# Mutations in an antibody Fv designed against an Emdodecavirus phosphohydrolase

The target is a phosphohydrolase from Emdodecavirus: MTDYTLIFVFKNDHVLFIDSNKFPGKMNGIGGKVAVDEYPYEAVDRHLREEAGVIMKTVLNENDQFYHFGKLTHFDCDDPTSNYDVYLFSVFLTDDNHDPIAYSDPKRERGWLHISSPVLSRRSLLAPRVAALVPLAYERIAFTWIEE

The starting antibody Fv is: VH: EVQLQQSGPELVQPGASVKISCKTSGYKSKHLYIHWVKQSHGKSLEWIGGIDPEFGNTSYKQSFKDKATLTVDKSSSTAYMELNSLTSEDSAVYYCATWGYGYWGQGTLVTVSA VL: DILLTQSPAILSVSPGERVSFSCRASQSVSDNLHWFQQRINGSPRLLIEYISHSVSGIPSRFSGSGSGTDFTLTINSVESEDIADYYCQQSKGKIHTFGSGTKLEIK

Backbone model:
């Protein structure tokens, strides 16, 4: 069973979105699978570096810029092998951090949306749950969510 | 500023156990991931293991799985490493370090006397 | 475990000279290769992370390069305070490894 990370990167009241590999045609926070030889923190570090140009240590140790705010658990009682967790994080960049768009893979479209943007209410444009998750990530509201 | 303060030197007999502490301060994030590293006198650095109590993860180098036990007390922001069944080969300086190795403790000298 | 071999064991140079430290991994570590300095009686100090990324507070004379299995730390003009042991370290996956170390001597 493969678990996932989902990371919402904020700067100046804007949240970073990237086109979703898992949900074609939709925008998502950054992140993806936790590899077989990774724990959640190693996966977060890799996705932050590869997709947002952020070295996790710079937001983790000194700056109070990194939060593990929640977890989604997908549960299928008919097929337990399809169960998985999505670990949820928020990262708050400052002017001392590199611009994610300038240092990210140019093959994937990226963009900033203001946290009040009407686009954040349009579920047809966003990966599942993202419209609800962005406010929770921005406010650092701790939660656990179980779904079938 | 982040600081890691380790417990003081230990002089112990063979076969005994020792528990080294690593107290973090100035750490604004609540993520208490700690690595432990051994350095025998005049030798290179050797990674022992790491602990992340947030996600319940503990990793050990295979040679240390039966030697070392890593724990964290979140309420005191203190990580611990216990070394058991000590021999002279366990005499070393032991370091703790934060995730990403940006901050290191001052080291704890363990001496196992015959 | 991934083995990191550093060579040579000792480098002796004069102040102001350029010096390079070699680190070779037994298998690819992707970009998960980092460099540390350890002065006598001191704790290790992170110099370069992810091959070539500068760490805050580290003098600009330190730089890193390489890819895959072959990595290099360079001091472009050695100063007397650079007398130390230098280690590479890999963080790919759950098990980490330090290299064998290279001692830098001045003069």
């Amino acid at each position: 069973m493969t678990d996932y990370t989902l990371i919402f990167v904020f700067k100046n009241d804007h949240v970073l979105f990237i086109d979703s590999n898992k949900f074609p045609g939709k925008m998502n926070g950054i992140g993806g699978k936790v590899a077989v030889d990774e724990y959640p923190y190693e996966a977060v570090d890799r996705h932050l570096r590869e997709e947002a140009g952020v070295i996790m240590k710079t937001v983790l140790n000194e700056n109070d810029q990194f939060y593990h705010f929640g977890k989604l658990t997908h549960f299928d009682c008919d097929d337990p092998t399809s169960n998985y967790d999505v670990y949820l994080f928020s990262v708050f960049l400052t002017d001392d951090n590199h611009d994610p768009i300038a240092y990210s893979d140019p093959k994937r479209e990226r963009g900033w949306l203001h946290i009040s943007s009407p686009v954040l209410s349009r579920r047809s444009l966003l990966a599942p749950r993202v419209a609800a998750l962005v406010p929770l990530a921005y406010e650092r509201i701790a939660f656990t969510w179980i779904e079938e | 500023e982040v600081q890691l303060q380790q417990s003081g030197p230990e002089l112990v007999q063979p076969g005994a156990s020792v528990k080294i502490s690593c107290k973090t301060s100035g750490y604004k994030s609540k993520h208490l991931y700690i690595h432990w590293v051994k350095q025998s006198h005049g030798k290179s650095l050797e990674w022992i293991g790491g602990i992340d109590p947030e996600f319940g993860n503990t990793s050990y180098k295979q040679s240390f799985k039966d030697k070392a036990t890593l724990t964290v007390d979140k309420s005191s922001s203190t990580a611990y490493m216990e070394l058991n069944s000590l021999t002279s080969e366990d005499s070393a300086v032991y370091y703790c370090a934060t995730w990403g190795y940006g901050y290191w403790g001052q080291g704890t000298l363990v001496t196992v006397s015959a | 475990d991934i083995l990191l071999t550093q060579s040579p064991a000792i480098l002796s140079v004069s102040p102001g000279e350029r010096v390079s430290f070699s680190c070779r991994a037994s298998q690819s570590v992707s970009d998960n290769l980092h460099w540390f300095q350890q002065r006598i009686n001191g704790s290790p100090r992170l110099l370069i992370e992810y091959i070539s990324h500068s760490v805050s507070g580290i003098p600009s004379r330190f730089s890193g390069s390489g890819s895959g299995t072959d990595f290099t730390l360079t001091i472009n003009s050695v100063e007397s305070e650079d007398i130390a042991d230098y280690y590479c370290q890999q963080s790919k996956g759950k098990i980490h490894t330090f290299g064998s170390g290279t001692k830098l001597e001045i003069k």

Every structure and outcome here reflects a computed view of the interface, not a laboratory measurement.

## Light-chain K94Y

Light-chain Lys94 (numbering is sequential along each chain) sits in CDR-L3 and lies against the target loop formed by Asp37, Glu38 and Tyr39. The mutation replaces it with tyrosine.

Predicted affinity for K94Y is severely compromised, and the starting design remains the incumbent, the best design so far. The mutant cannot be placed reliably on the target, so its contacts are unknown. A flexible, positively charged lysine plausibly suits the two acidic residues of this loop better than a rigid, neutral ring does.

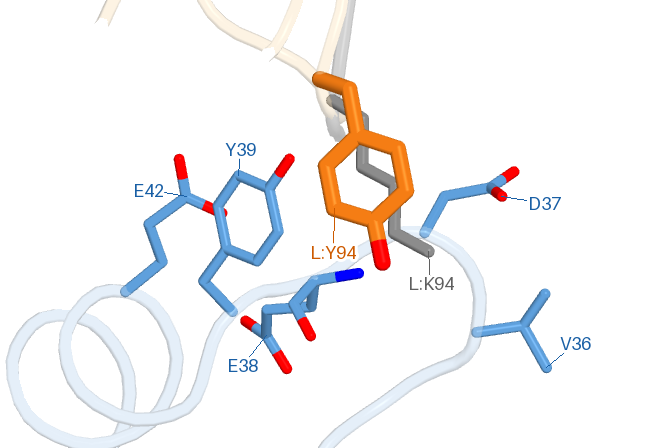
Light-chain K94Y beside target Asp37, Glu38 and Tyr39, with the old side chain in gray, the new one in orange and target residues in blue. Dashes in these pictures mark polar contacts in a single prediction; the text goes by what most predictions agree on, which may be fewer bonds.

## Heavy-chain W99D

Heavy-chain Trp99, in CDR-H3, rests against Asp45, Met56 and Leu60, all in helices of the target. Here it becomes aspartate.

Once W99D is made, the Fv is predicted to bind far more loosely than the incumbent, and tryptophan stays. No dependable model of the complex emerges. Two penalties are likely, though this mutant cannot separate them: target Met56 and Leu60 lose a nonpolar partner, and a negative charge arrives near target Asp45.

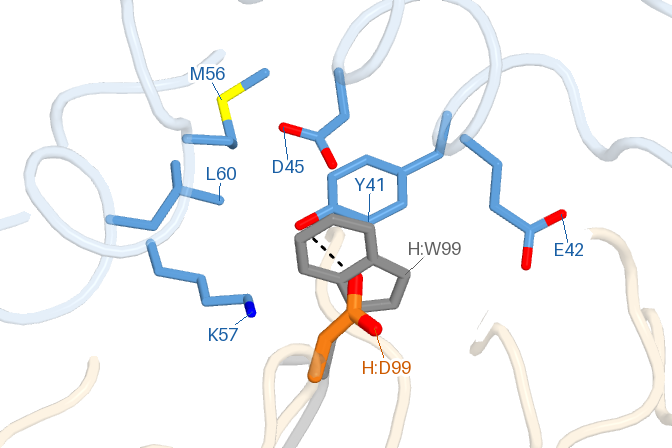
Heavy-chain W99D among target residues including Asp45, Met56 and Leu60.

## Heavy-chain E54Y

In CDR-H2, heavy-chain Glu54 touches target His68 and forms a hydrogen bond with it. This mutant carries tyrosine instead.

With E54Y, the computed affinity falls steeply, and the incumbent stands. The binding geometry is too uncertain to show what the tyrosine does. A carboxylate is a good hydrogen-bond acceptor for histidine, and the bulkier phenol probably cannot reproduce that pairing in the same space.

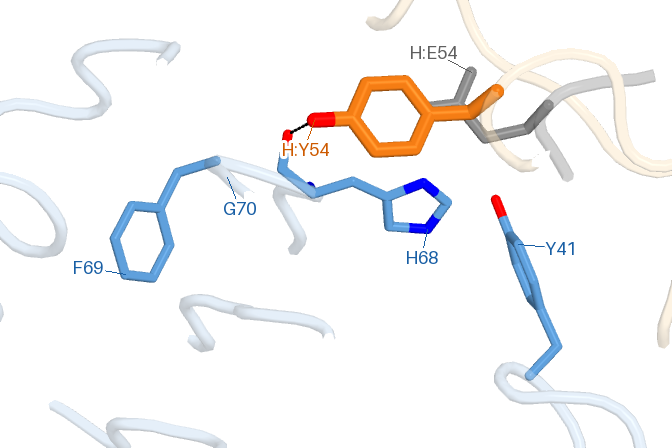
Heavy-chain E54Y with target Tyr41, His68, Phe69 and Gly70.

## Heavy-chain Y103F

Heavy-chain Tyr103, at the end of CDR-H3, leans on Asn61 in a target loop. Changing it to phenylalanine removes only the hydroxyl.

The predicted verdict on Y103F is roughly neutral for binding, and the mutation is not carried forward. Phenylalanine still meets target Asn61, but contacts shift elsewhere. Heavy-chain Val2 and Tyr27 reach target Asn63, which also hydrogen-bonds to the backbone of heavy-chain Gly26. Meanwhile target Lys57 loses its contact with light-chain Leu46 and its salt bridge with light-chain Glu49. The hydroxyl appears dispensable, with the gains and losses perhaps cancelling.

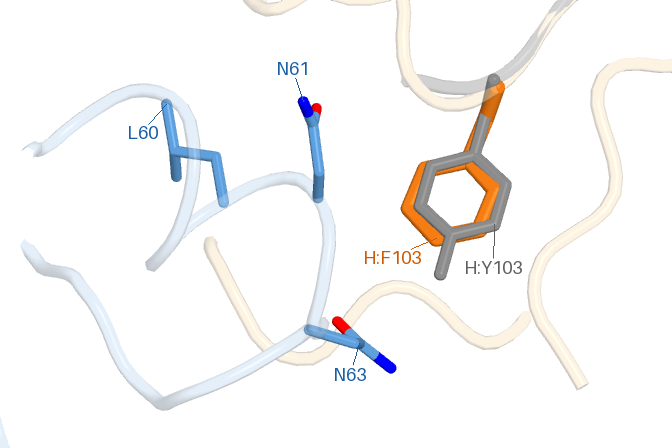
Heavy-chain Y103F near target Leu60, Asn61 and Asn63, with the old binder superimposed on the new pose.

## Heavy-chain Y103L

The same heavy-chain Tyr103, the neighbour of target Asn61, now becomes leucine, a branched aliphatic residue.

The Fv bearing Y103L underperforms the incumbent by a wide margin in the prediction, so tyrosine is retained. There is no trustworthy bound arrangement to inspect. Since phenylalanine is tolerated and leucine is not, hydrophobicity alone seems insufficient. The position probably needs the reach and flat face of an aromatic ring.

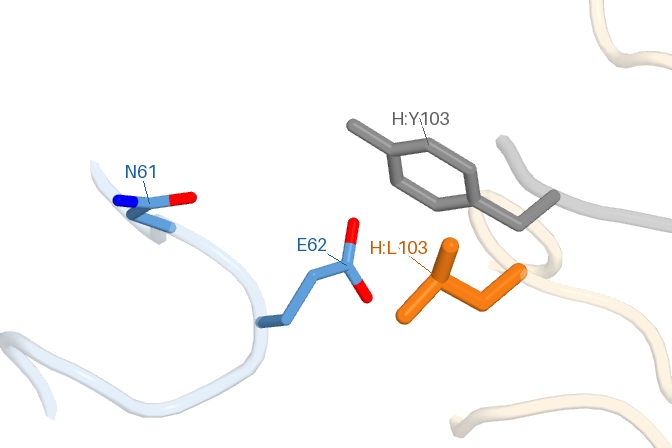
Heavy-chain Y103L next to target Asn61 and Glu62.

## Light-chain Y50Q

Light-chain Tyr50, in CDR-L2, hydrogen-bonds to target Asp45 and Arg49 while lying against Arg49 and Ile55. The mutation substitutes glutamine.

Once Y50Q is introduced, the Fv is expected to become a much weaker binder, and the incumbent is unchanged. Where this mutant sits on the target is unresolved. Glutamine can form hydrogen bonds, but it presumably cannot replace a ring that both covers nonpolar surface and holds a polar group in a fixed position.

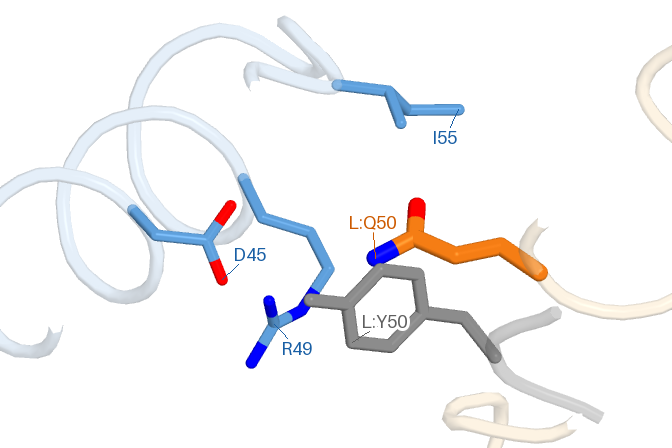
Light-chain Y50Q with target Asp45, Arg49 and Ile55.

## Light-chain K94Q

Light-chain Lys94, which runs alongside target Asp37, Glu38 and Tyr39, is exchanged for glutamine, a polar, flexible and uncharged residue.

Modelled affinity for K94Q is badly compromised, and lysine stays. Again the complex is too uncertain for contacts to be assigned. Because a slender amide fares poorly just as tyrosine does, excess bulk is unlikely to be the whole explanation. The shared loss of positive charge beside an acidic loop is the simpler reading.

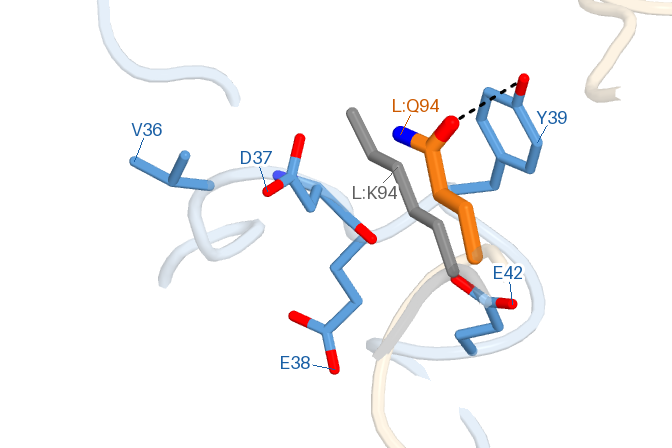
Light-chain K94Q beside the target loop from Val36 to Tyr39, with target Glu42.

## Heavy-chain T58I

Heavy-chain Thr58, in CDR-H2, only grazes target Tyr39. Isoleucine keeps its β-branched shape while trading the hydroxyl for a larger, nonpolar group.

Once T58I is in place, the Fv is predicted to bind the target more tightly, and this mutant becomes the incumbent. Ile58 is likewise at the margin of target Tyr39, while elsewhere heavy-chain Tyr33 gains a contact with target Tyr41. The mutated residue's own contacts do not explain the gain. It may act indirectly, by settling CDR-H2 and its neighbours against the target.

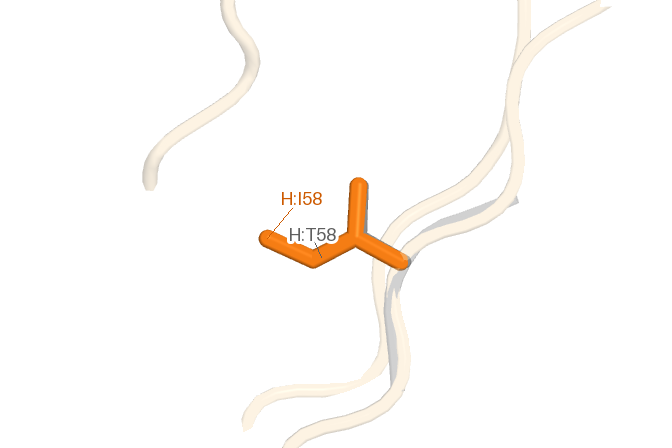
Heavy-chain T58I, with no target residue near enough to be drawn.

## Heavy-chain N57L

On the incumbent carrying T58I, the adjacent heavy-chain Asn57 is changed to leucine. The asparagine lies against target Tyr39, and leucine is similar in size but nonpolar.

With N57L, predicted affinity drops sharply, and the mutation is discarded. Leucine still touches target Tyr39. The losses appear in CDR-H1, where heavy-chain His31 gives up its contact with target Leu60 and a hydrogen bond to the backbone of target Phe66. The asparagine may help shape CDR-H2, so that replacing it alters how the neighbouring loop meets the target.

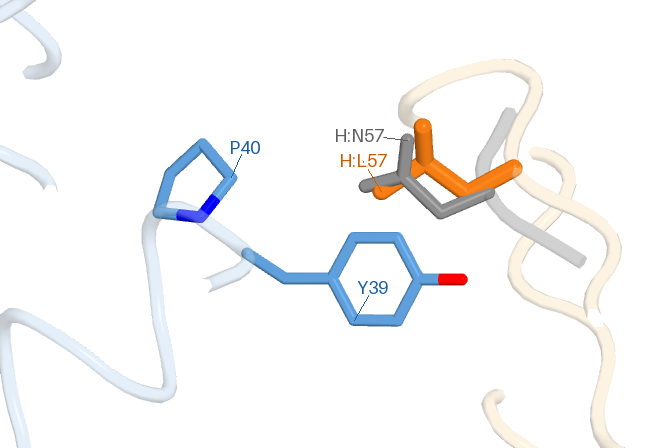
Heavy-chain N57L next to target Tyr39 and Pro40.

## Light-chain K94V

In the incumbent, light-chain Lys94 contacts target Asp37, Glu38 and Tyr39, and its backbone hydrogen-bonds to the backbone of Asp37. This mutant has valine there.

The computed verdict on K94V is strongly destabilizing for binding, and the incumbent holds. Valine keeps only the contact with target Tyr39, losing both acidic neighbours and the backbone hydrogen bond. An aromatic, a polar and a small nonpolar replacement have each fared badly, which suggests that lysine's combination of length, flexibility and charge is what suits this loop.

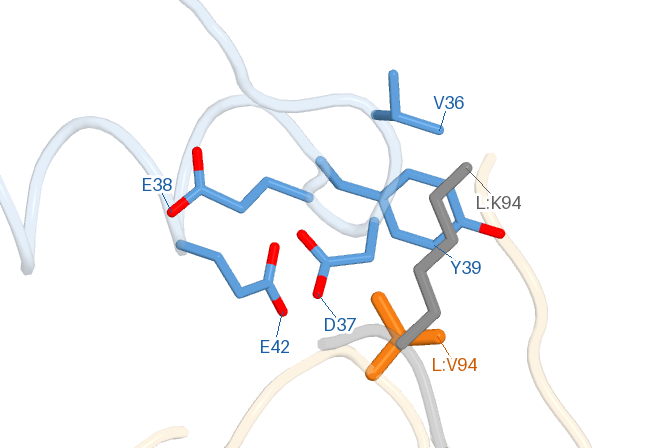
Light-chain K94V among target residues including Asp37, Glu38 and Tyr39.

## Heavy-chain G100Q

Heavy-chain Gly100, in CDR-H3, makes only glancing contact with target Lys57. Glutamine adds a side chain where there was none.

The Fv bearing G100Q underperforms the incumbent in predicted binding, so glycine is kept. The glutamine does lie against target Lys57, and heavy-chain Glu54 gains a contact with target Tyr41, but the salt bridge between light-chain Glu49 and target Lys57 disappears. The added side chain may displace the lysine, exchanging a charge pair for less valuable packing. Y103F loses the same bridge without a clear penalty, so the bridge may be only part of the explanation.

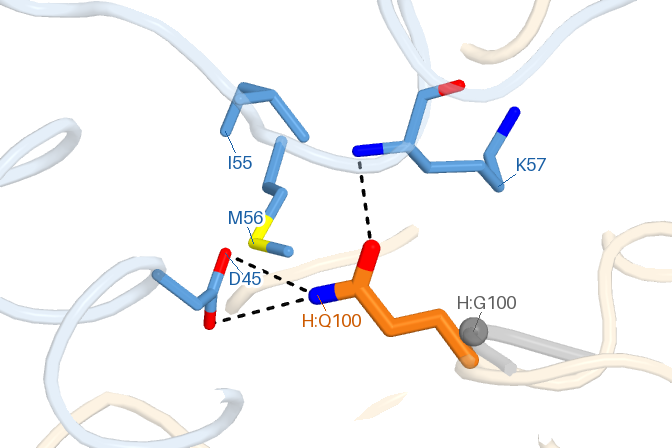
Heavy-chain G100Q with target Asp45, Ile55, Met56 and Lys57.

## Heavy-chain I58G

Heavy-chain Ile58, at the fringe of target Tyr39, is replaced by glycine, which removes its side chain.

Once I58G is introduced, the Fv becomes a far weaker binder in the prediction, and isoleucine stays. Position 58 still only brushes target Tyr39. As with N57L, heavy-chain His31 loses its contact with target Leu60 and its hydrogen bond to the backbone of target Phe66. The order of isoleucine, threonine, then glycine is consistent with a structural role: β-branching restrains the backbone and nonpolar bulk may brace it further, whereas glycine leaves it free to move.

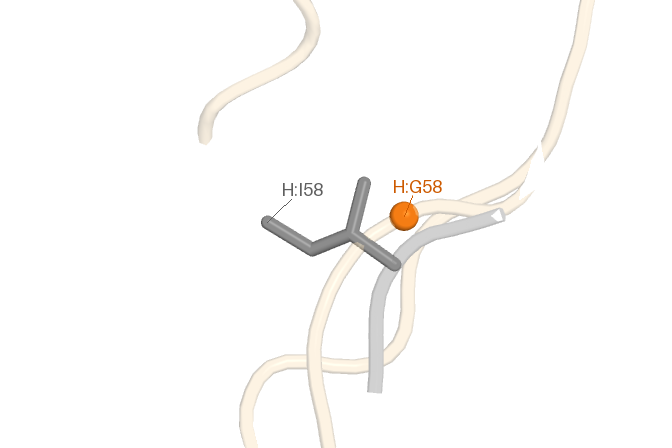
Heavy-chain I58G, shown without target residues because none lies close enough.

## Heavy-chain W99F

In the incumbent, heavy-chain Trp99 touches target Tyr41, Asp45, Met56 and Leu60. Phenylalanine replaces its two fused rings with a single ring.

Predicted affinity for W99F is improved, and this mutant, which also carries T58I, becomes the incumbent. Phenylalanine keeps the same target partners. In addition, heavy-chain Tyr33 reaches target Glu42, and heavy-chain Glu54 meets target Tyr41. The smaller ring may let neighbouring loops sit closer while preserving the nonpolar surface that aspartate could not supply.

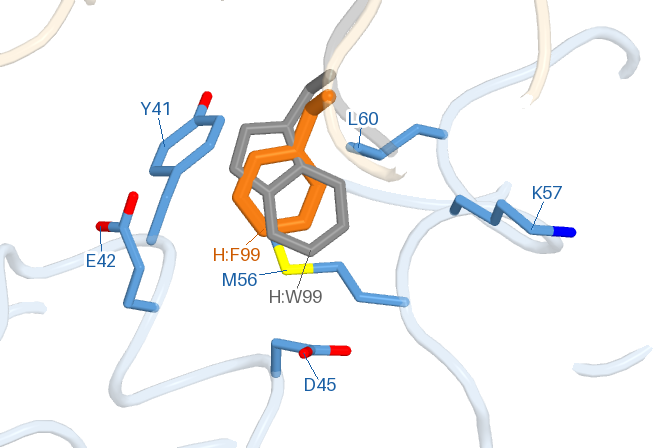
Heavy-chain W99F among target residues including Tyr41, Asp45, Met56 and Leu60.

## Heavy-chain G56N

Heavy-chain Gly56, in CDR-H2, has no persistent contact with the target. Here it becomes asparagine.

Once G56N is made, the Fv is expected to bind about as before, and the incumbent keeps its glycine. The asparagine finds no lasting partner either, although the backbone of heavy-chain Ser29 gains a hydrogen bond to target Asp64. Asparagine can adopt some of the turn conformations typical of glycine, which may explain the tolerance.

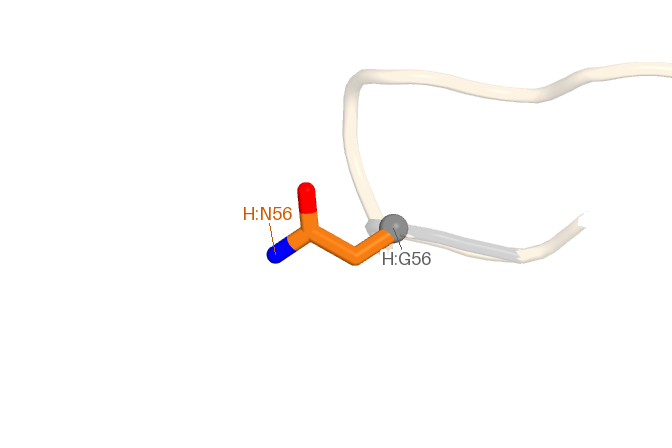
Heavy-chain G56N, with no target residue close enough to appear.

## The final design

The best design overall carries heavy-chain T58I+W99F: VH: EVQLQQSGPELVQPGASVKISCKTSGYKSKHLYIHWVKQSHGKSLEWIGGIDPEFGNISYKQSFKDKATLTVDKSSSTAYMELNSLTSEDSAVYYCATFGYGYWGQGTLVTVSA VL: DILLTQSPAILSVSPGERVSFSCRASQSVSDNLHWFQQRINGSPRLLIEYISHSVSGIPSRFSGSGSGTDFTLTINSVESEDIADYYCQQSKGKIHTFGSGTKLEIK

Its predicted binding is far better than that of the starting Fv, and its interface is modelled with confidence. The light chain is unchanged.

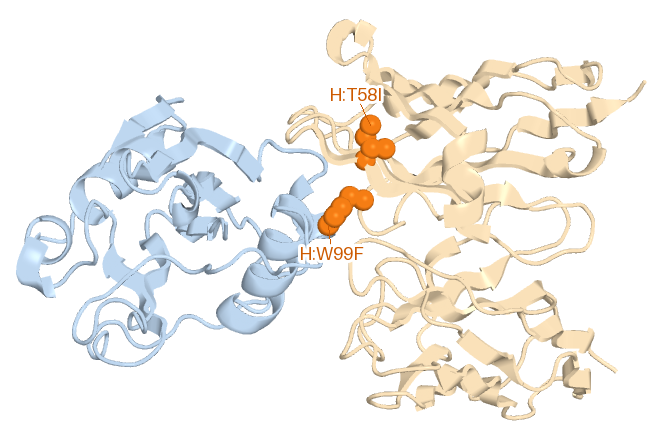
The whole final complex, with the target in pale blue, the Fv in pale orange and the side chains of heavy-chain T58I+W99F as orange spheres.

## What this target wants from a binder

The predictions favor aromatic rings at several points of the interface. At heavy-chain position 99, facing target Tyr41, Asp45, Met56 and Leu60, phenylalanine does better than tryptophan. Heavy-chain position 103 accepts tyrosine or phenylalanine against target Asn61, and light-chain Tyr50 combines packing with hydrogen bonds to target Asp45 and Arg49. Heavy-chain Phe55 nestles among target Pro40, Tyr41, His68, Tyr87 and Phe89 and looks like an anchor, although no mutant tests it.

Around these rings, the models favor complementary polar residues: light-chain Lys94 beside target Asp37 and Glu38, and heavy-chain Glu54 at target His68. Salt bridges also join light-chain Asp31 to target Arg49 and light-chain Glu49 to target Lys57, though neither acid is mutated. The residues that appear to support the heavy-chain loops matter as well, with asparagine preferred at 57, isoleucine at 58 and glycine at 100, while 56 tolerates either glycine or asparagine.

The predictions disfavor replacing the tested rings with nonaromatic side chains, putting an acid at heavy-chain 99, removing the charge of light-chain Lys94, or swapping heavy-chain Glu54 or Asn57 for more hydrophobic residues. They also caution against judging a position by its direct contacts alone: heavy-chain 58 and 100 hardly reach the target with a side chain, yet removing one at the first or adding one at the second lowers predicted affinity.